# Mutations in a minibinder against a TACK group ACT domain protein

The target is an ACT domain-containing protein from the TACK group of archaea, possibly a single domain of a longer chain. Its site combines exposed β-strands, which carry both acidic and nonpolar side chains, with a neighbouring helix and the loop leading into it.

Target sequence: MARTQIVKVDERGRVLIPLYARNALSIGTGTPLLLVVDQEQKNLVMTPITEKARLATIRVLLQDVPGALAKAAQFVAEHGVDLVMSESRTLSRGRTAEWTAVADFSKTKLAPKKMAELIVKKGIAAKAEAKEMKQ

Starting binder, 84 residues: MLLEVLIDGVFVKRERSRDPLEVVASVTSARGVRFTVTVKRRPDYYYATVRAEDGRPSRFSIDLGQGRESTVLANHLILLKVRD

Modelled complex:
């Protein structure tokens, strides 16, 4: 049973990723990881990302209506932007929801800020912003 | 709870759970990508998590009255239909 292990967080908030996990996922010194925290499930997931990735956060204020999420996600994806993760969270029921995503722009010439501008200009959302993630 | 999953417009799975608060389905797209879909019932909405096989998630609420919502993950359009 080499695929499970109890690990402990130290006094500095660090955890050692066991060697078998590092080998299985090709994680070495300097390998960037995307950390996704799920407060409802009370867990987190760390996923290796390539160093060639151009990750950005996208935040969009949607109407809290059916289809708004799909329209925004499809618009982003059709521009060659890979949605690595996303979450839509109701802010005011029946009125607004906040859609947040981590997206990889490595396969498009489109800048994240331009994507956010297009989302607003095309009427997909009233407000949108995007910011490159530092690696 | 009853969950139906369509991927890129194609029906792939119907899953019924005896638990009124949760349904889980494992699905595979025509392109061979596996997803895990979890839908939980909340007082005023369903809460959905779609997770690709590499761990990447998309999470969203589904309106109780409409019972459906779509997302994009791993270059797939994924539509969930849910009812009690």
């Amino acid at each position: 049973m080499a695929r499970t292990q109890i690990v402990k967080v130290d006094e500095r908030g660090r955890v050692l990723i066991p060697l078998y996990a590092r080998n299985a996922l090709s994680i070495g010194t300097g390998t960037p990881l995307l950390l996704v925290v799920d407060q409802e499930q009370k867990n987190l997931v760390m996923t290796p990302i390539t160093e060639k990735a151009r990750l950005a956060t996208i935040r969009v204020l949607l109407q809290d209506v059916p289809g708004a999420l799909a329209k925004a996600a499809q618009f982003v994806a059709e521009h060659g932007v890979d949605l690595v993760m996303s979450e839509s969270r109701t802010l005011s029921r029946g009125r607004t929801a906040e859609w947040t995503a981590v997206a990889d722009f490595s396969k498009t010439k489109l800048a994240p800020k331009k994507m956010a501008e297009l989302i607003v200009k095309k009427g997909i959302a009233a407000k949108a912003e995007a910011k490159e993630m530092k690696q | 709870m009853l969950l139906e999953v369509l991927i890129d417009g194609v029906f792939v799975k119907r899953e019924r759970s005896r638990d009124p608060l949760e349904v889980v389905a494992s699905v595979t797209s025509a392109r061979g990508v596996r997803f895990t879909v979890t839908v939980k019932r909340r007082p005023d909405y369903y809460y959905a998590t779609v997770r690709a096989e590499d761990g990447r998630p998309s999470r969203f609420s589904i309106d109780l009255g409409q019972g459906r919502e779509s997302t994009v993950l791993a270059n797939h359009l994924i539509l969930l239909k849910v009812r009690d």

All structures and changes in binding described here came from computation, and none was measured. Each variant was built on the working design, the most favourable one up to that point, and compared with it.

## Tyr47 to Leu and Pro57 to Trp

Mutating binder Tyr47 to Leu and Pro57 to Trp was predicted to strengthen binding. Leu47, in strand 5, still lay against target Glu40 but lost the tyrosine's hydrogen bond to Glu87. In strand 6, Trp57 kept the contacts with target Met85 and Ser86, reached Val36 and added a backbone hydrogen bond to Val84. Unlike proline, tryptophan has a backbone NH, which may have improved strand pairing, though neither mutation was tested alone. Both entered the working design.

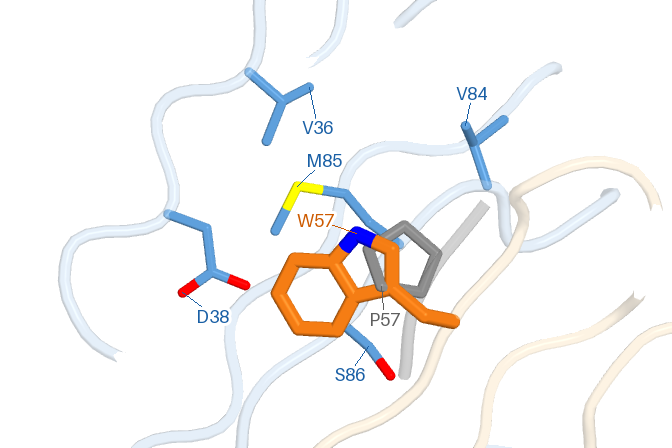
Pro57 to Trp near target Val36, Val84, Met85 and Ser86, with the old side chain gray, the new one orange and target residues blue. Each close-up shows one of several predicted models, with close polar atoms joined by dashes; the discussion ignores those that don't recur across predictions.

## Arg56 to Tyr

Changing Arg56 to Tyr left predicted binding about the same. This strand 6 residue lost its salt bridge to target Asp82 but still rested on Asp82 and Val84, suggesting that the charge was dispensable. Arg56 stayed.

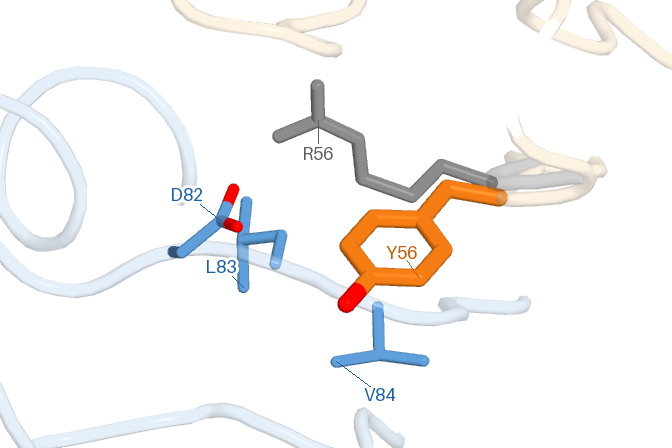
Arg56 to Tyr beside target Asp82, Leu83 and Val84.

## Arg59 to Lys and Leu77 to Tyr

Arg59 to Lys with Leu77 to Tyr was expected to neither help nor hurt. Lys59, in strand 6, preserved the salt bridge to target Asp38 and the backbone bonds to Ser86 and Ser88, although it no longer reached Glu40. In strand 8, Tyr77 met target Ala70, whereas leucine had only grazed Gln74. Neither was kept.

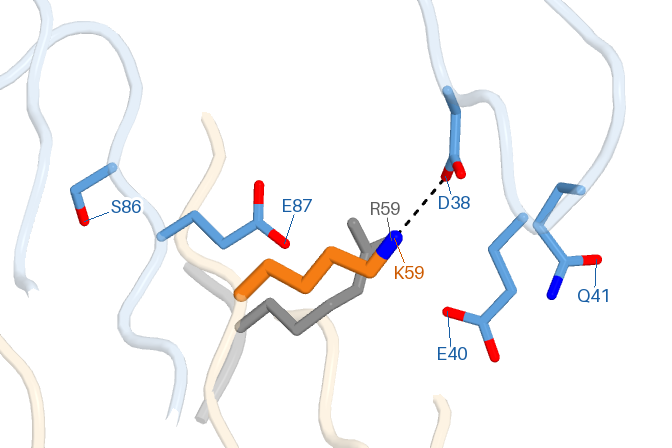
Arg59 to Lys near target Asp38, Glu40 and Glu87.

## Trp57 to Asn and Ser70 to Tyr

Trp57 to Asn together with Ser70 to Tyr was predicted to weaken binding greatly, and the pair was dropped. The complex could not be modelled reliably. Asparagine may have left target Val36 and Met85 uncovered, or tyrosine may have crowded Leu69 and Ala70, which the small serine in binder strand 7 had just brushed.

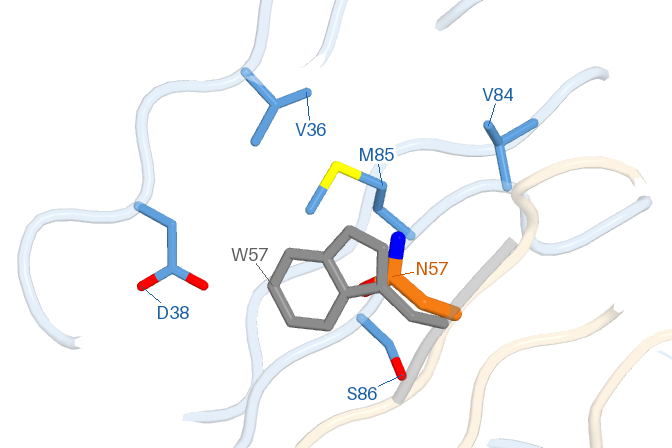
Trp57 to Asn near target Val36, Val84 and Met85.

## Arg59 to Tyr

With Arg59 mutated to Tyr, the binder was expected to bind far more weakly, and its placement became uncertain. Arginine had sat among target Asp38, Glu40 and Glu87. Since a variant with lysine was tolerated, this acidic patch probably needed a flexible, positive side chain. Arg59 remained.

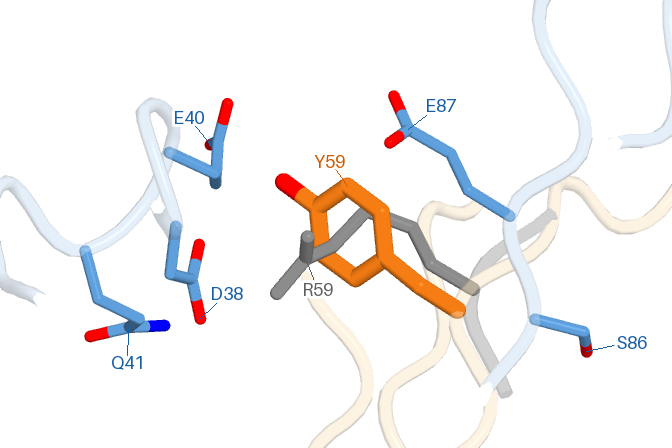
Arg59 to Tyr among target Asp38, Glu40 and Glu87.

## Arg42 to Asn

Arg42 to Asn made little difference to predicted binding and was not adopted. Strand 4 lost this residue's salt bridge to target Glu40, while binder Arg59 gained one to Glu87, perhaps in compensation.

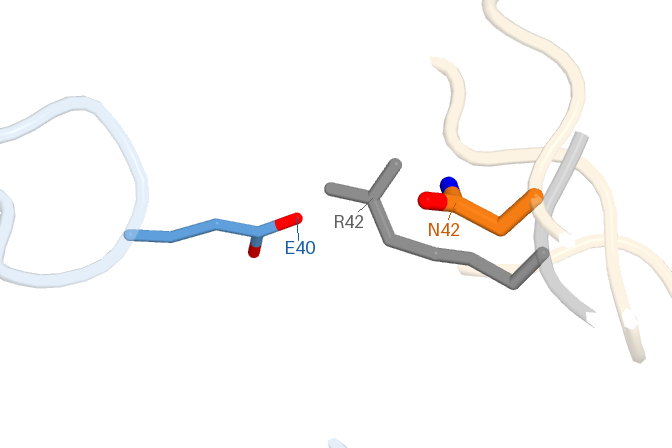
Arg42 to Asn beside target Glu40.

## Glu69 to Ile

Replacing binder Glu69 with Ile was expected to hurt, so glutamate stayed. Both side chains touched target Leu69 from strand 7, and the binder even gained contacts with Glu87 and Ser88, leaving the result without a clear explanation. Possibly it mattered that isoleucine could not hydrogen-bond to the target Gly67 backbone, as glutamate had in the starting design.

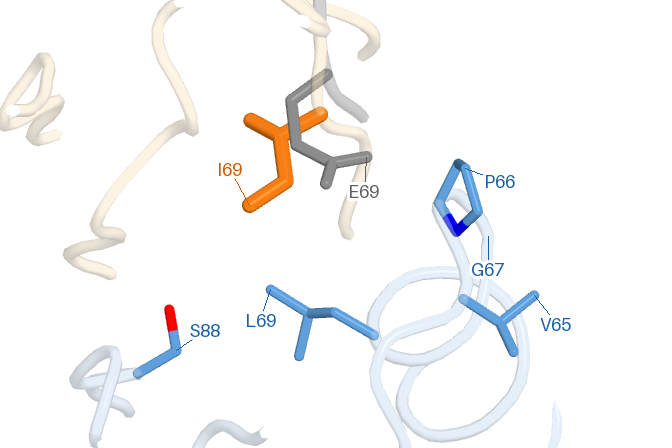
Binder Glu69 to Ile near target Gly67 and Leu69.

## Leu77 to Met

For Leu77 to Met, predicted binding was essentially unchanged. Methionine, like leucine, only skimmed target Gln74, and it was not retained.

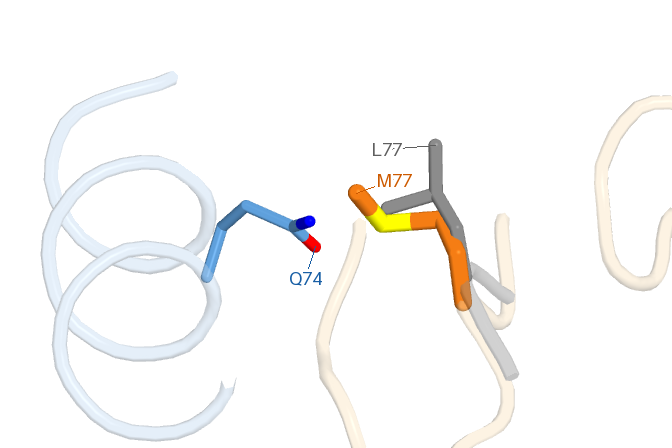
Leu77 to Met beside target Gln74.

## Arg51 to Gln and Leu77 to Phe

The variant with Arg51 to Gln and Leu77 to Phe was predicted to bind about as tightly as before. Position 51, in strand 5, gave up a marginal contact with target Asp38. Phe77 reached target Ala70, as tyrosine had, while binder Glu69 lost its packing against target Leu69. The working design stood.

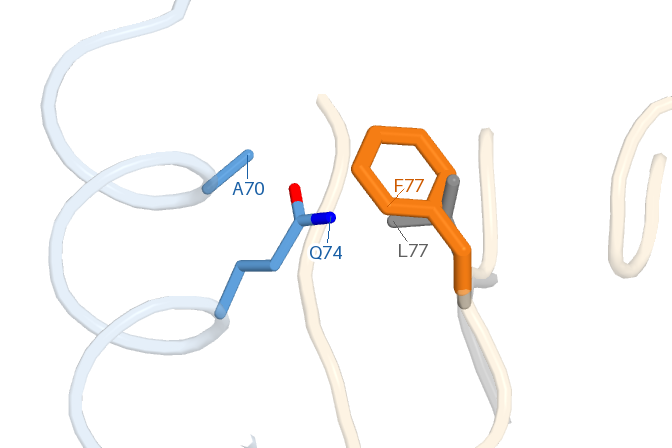
Leu77 to Phe near target Ala70 and Gln74.

## Arg56 to Phe and Arg59 to Phe

Mutating both Arg56 and Arg59 to Phe was expected to hurt badly. No dependable binding arrangement emerged, and both arginines stayed. The charges paired with target Asp82 and Asp38 had been removed together, but the earlier tyrosine variants pointed to position 59 as the likelier cause.

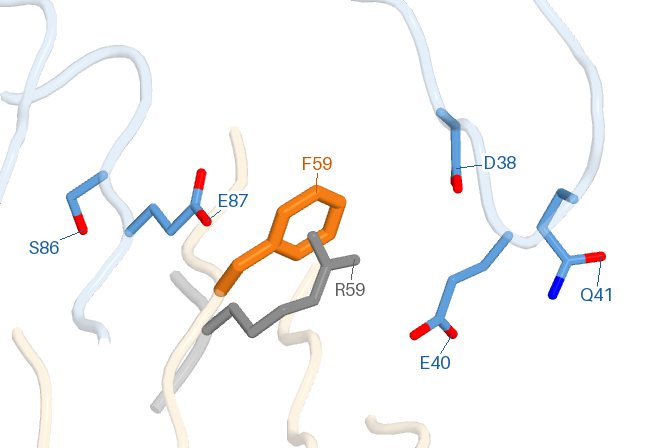
Arg59 to Phe among target Asp38, Glu40 and Glu87.

## Arg68 to Tyr

Arg68 to Tyr was predicted to strengthen binding greatly. The arginine, in strand 7, had made no lasting target contact, whereas tyrosine settled against target Pro66. Aromatic rings stack well on proline, and this may have seated the whole strand: binder Thr71 now packed against target Leu69 and binder Val72 against Ala70, though Glu69 lost its packing. Tyr68 joined the working design.

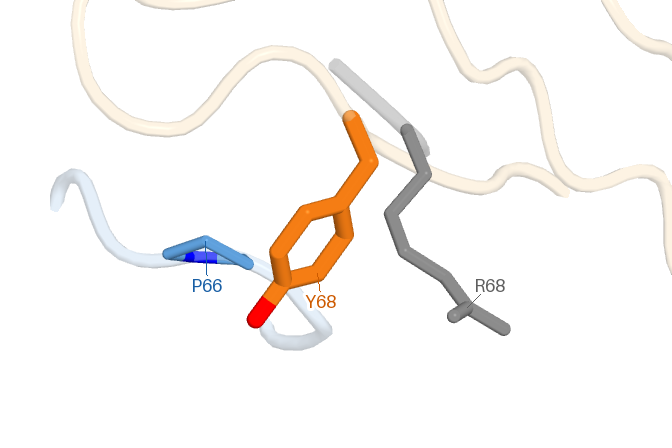
Arg68 to Tyr beside target Pro66.

## Gly55 to Met and Thr71 to Trp

Gly55 to Met combined with Thr71 to Trp was predicted to bind much more weakly. Met55, in strand 6, only brushed target Val45 and Val84. Trp71 extended beyond target Leu69 to Ala73, Leu83 and Trp99, but binder Tyr68, Glu69 and Val72 lost their contacts with Pro66, Gly67 and Ala70, respectively. The large ring may have pushed strand 7 away, although losing the glycine could also have contributed. Both mutations were discarded.

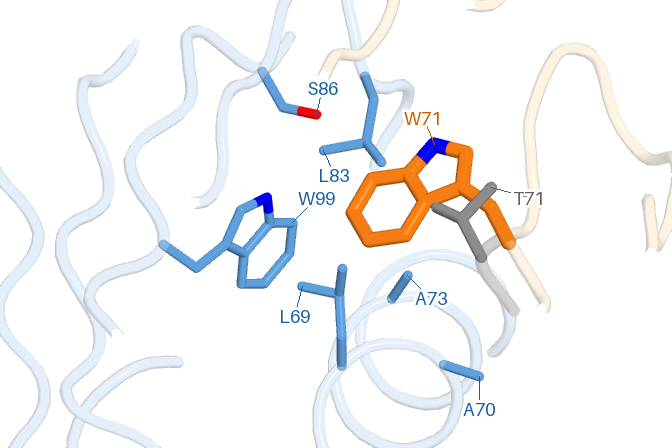
Thr71 to Trp near target Leu69, Ala73, Leu83 and Trp99.

## Phe60 to Arg

Phe60 to Arg was expected to weaken binding sharply. From strand 6, arginine still touched target Leu69 and added a salt bridge to Asp64 and a hydrogen bond to Ser88, while binder Lys40 lost its salt bridge to target Glu40. The new polar bonds probably could not repay the loss of a hydrophobic ring against leucine. Phe60 was kept.

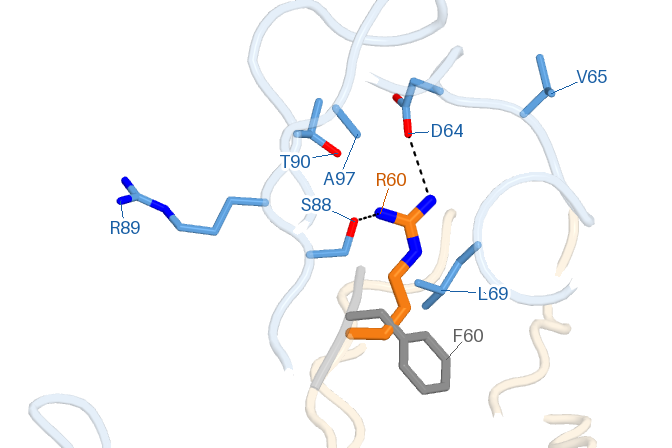
Phe60 to Arg near target Asp64, Leu69 and Ser88.

## Gln66 to Asp and Glu69 to Phe

A large loss of binding was predicted for Gln66 to Asp with Glu69 to Phe. The shorter Asp66, in a binder loop, scarcely reached target Pro66, which glutamine had lain against. Phe69 exchanged the hydrogen bond to target Gly67 for packing on Leu69, and binder Thr71 and Val72 lost contact with target Leu69 and Ala70. Either mutation could have unsettled this region, and neither was carried forward.

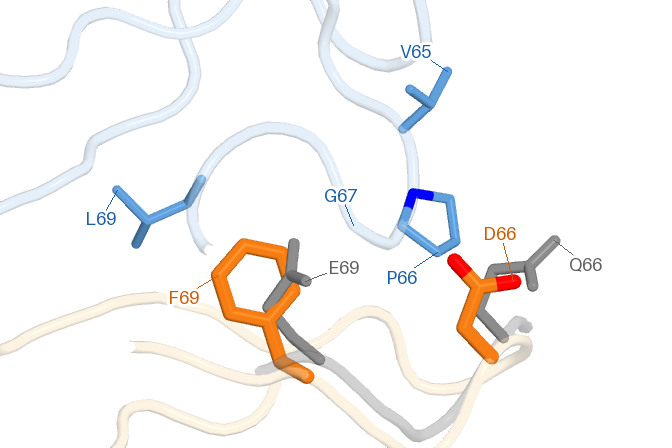
Binder Gln66 to Asp and Glu69 to Phe near target Pro66, Gly67 and Leu69.

## Thr71 to Ser

Thr71 to Ser was predicted to weaken binding and was set aside. Serine still touched target Leu69, but binder Val72 lost Ala70, and a new salt bridge from binder Asp44 to target Arg93 apparently did not compensate. Threonine's branched side chain favours β-strands and may have held strand 7 in place.

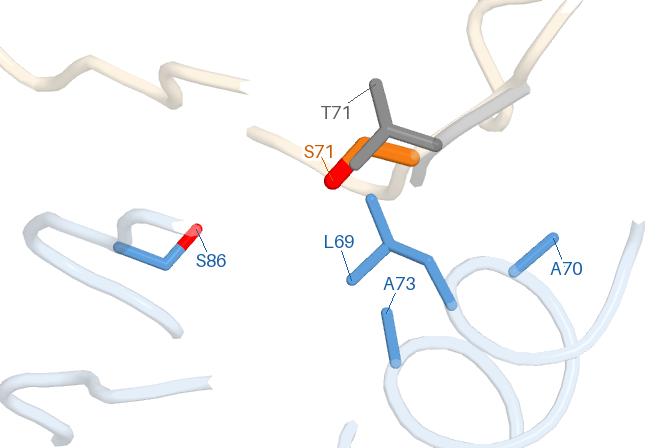
Thr71 to Ser near target Leu69, Ala70 and Ala73.

## Val72 to Phe

Val72 to Phe was expected to help. Valine, in strand 7, had covered target Ala70, Ala73 and Gln74, and phenylalanine shifted that coverage along the helix to Ala73, Gln74 and Ala77. The small alanines probably left room for a broad ring, outweighing the lost hydrogen bond between binder Ser58 and target Ser86. The working design took on Phe72.

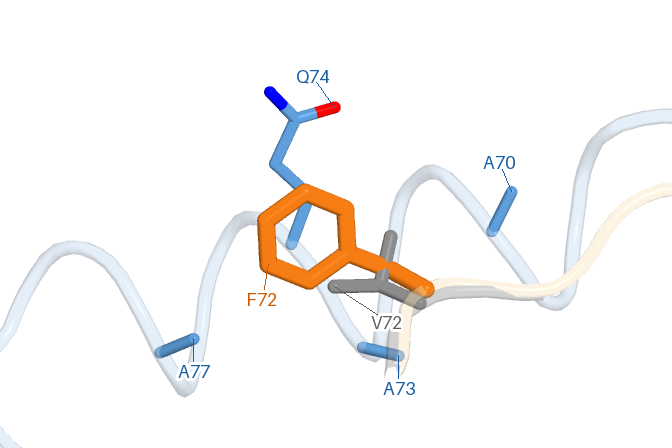
Val72 to Phe near target Ala73, Gln74 and Ala77.

## Leu77 to Trp

Leu77 to Trp had no clear effect on predicted binding. Tryptophan spread over target Ala70, Lys71 and Gln74, where leucine had only grazed Ala70, but this peripheral packing seemed to add little. Leu77 stayed.

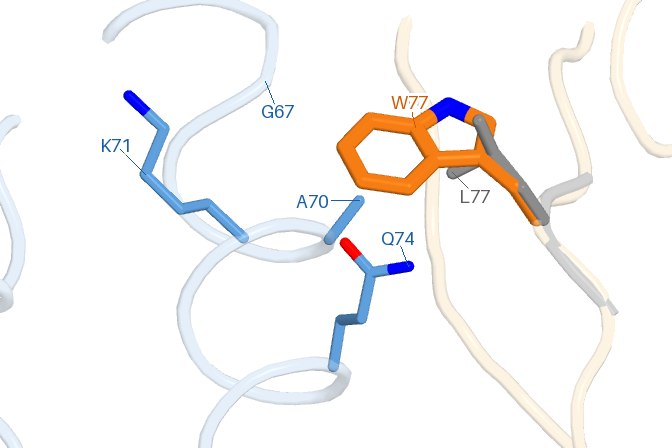
Leu77 to Trp near target Ala70, Lys71 and Gln74.

## The final design and what the target wants

The best design carried Tyr47 to Leu, Pro57 to Trp, Arg68 to Tyr and Val72 to Phe. It was predicted to bind far more tightly than the starting binder, with a confidently modelled interface.

Final sequence: MLLEVLIDGVFVKRERSRDPLEVVASVTSARGVRFTVTVKRRPDYYLATVRAEDGRWSRFSIDLGQGYESTFLANHLILLKVRD

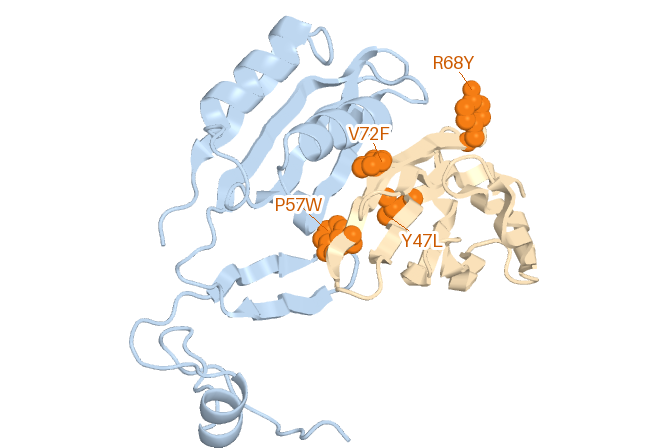
The final complex, with the target pale blue, the binder pale orange and side chains that differ from the start as orange spheres.

Along the target's strands, the predictions favoured backbone pairing with Val84, Ser86 and Ser88, and a positive side chain at binder position 59 facing Asp38. Trp57 suited the surface at target Met85, though its effect was never isolated. Along the loop and helix, they favoured aromatic binder residues: Tyr68 on target Pro66, Phe60 on Leu69, and Phe72 over Ala73, Gln74 and Ala77. Binder Glu69 was preferred beside target Gly67, and Thr71 against target Leu69.

They argued against an aromatic ring at binder position 59, arginine at 60, hydrophobic replacements at 69, and serine or possibly tryptophan at 71. Positions 42, 56 and 77 tolerated substitution without predicted gain, and extra contacts alone were a poor guide to predicted binding.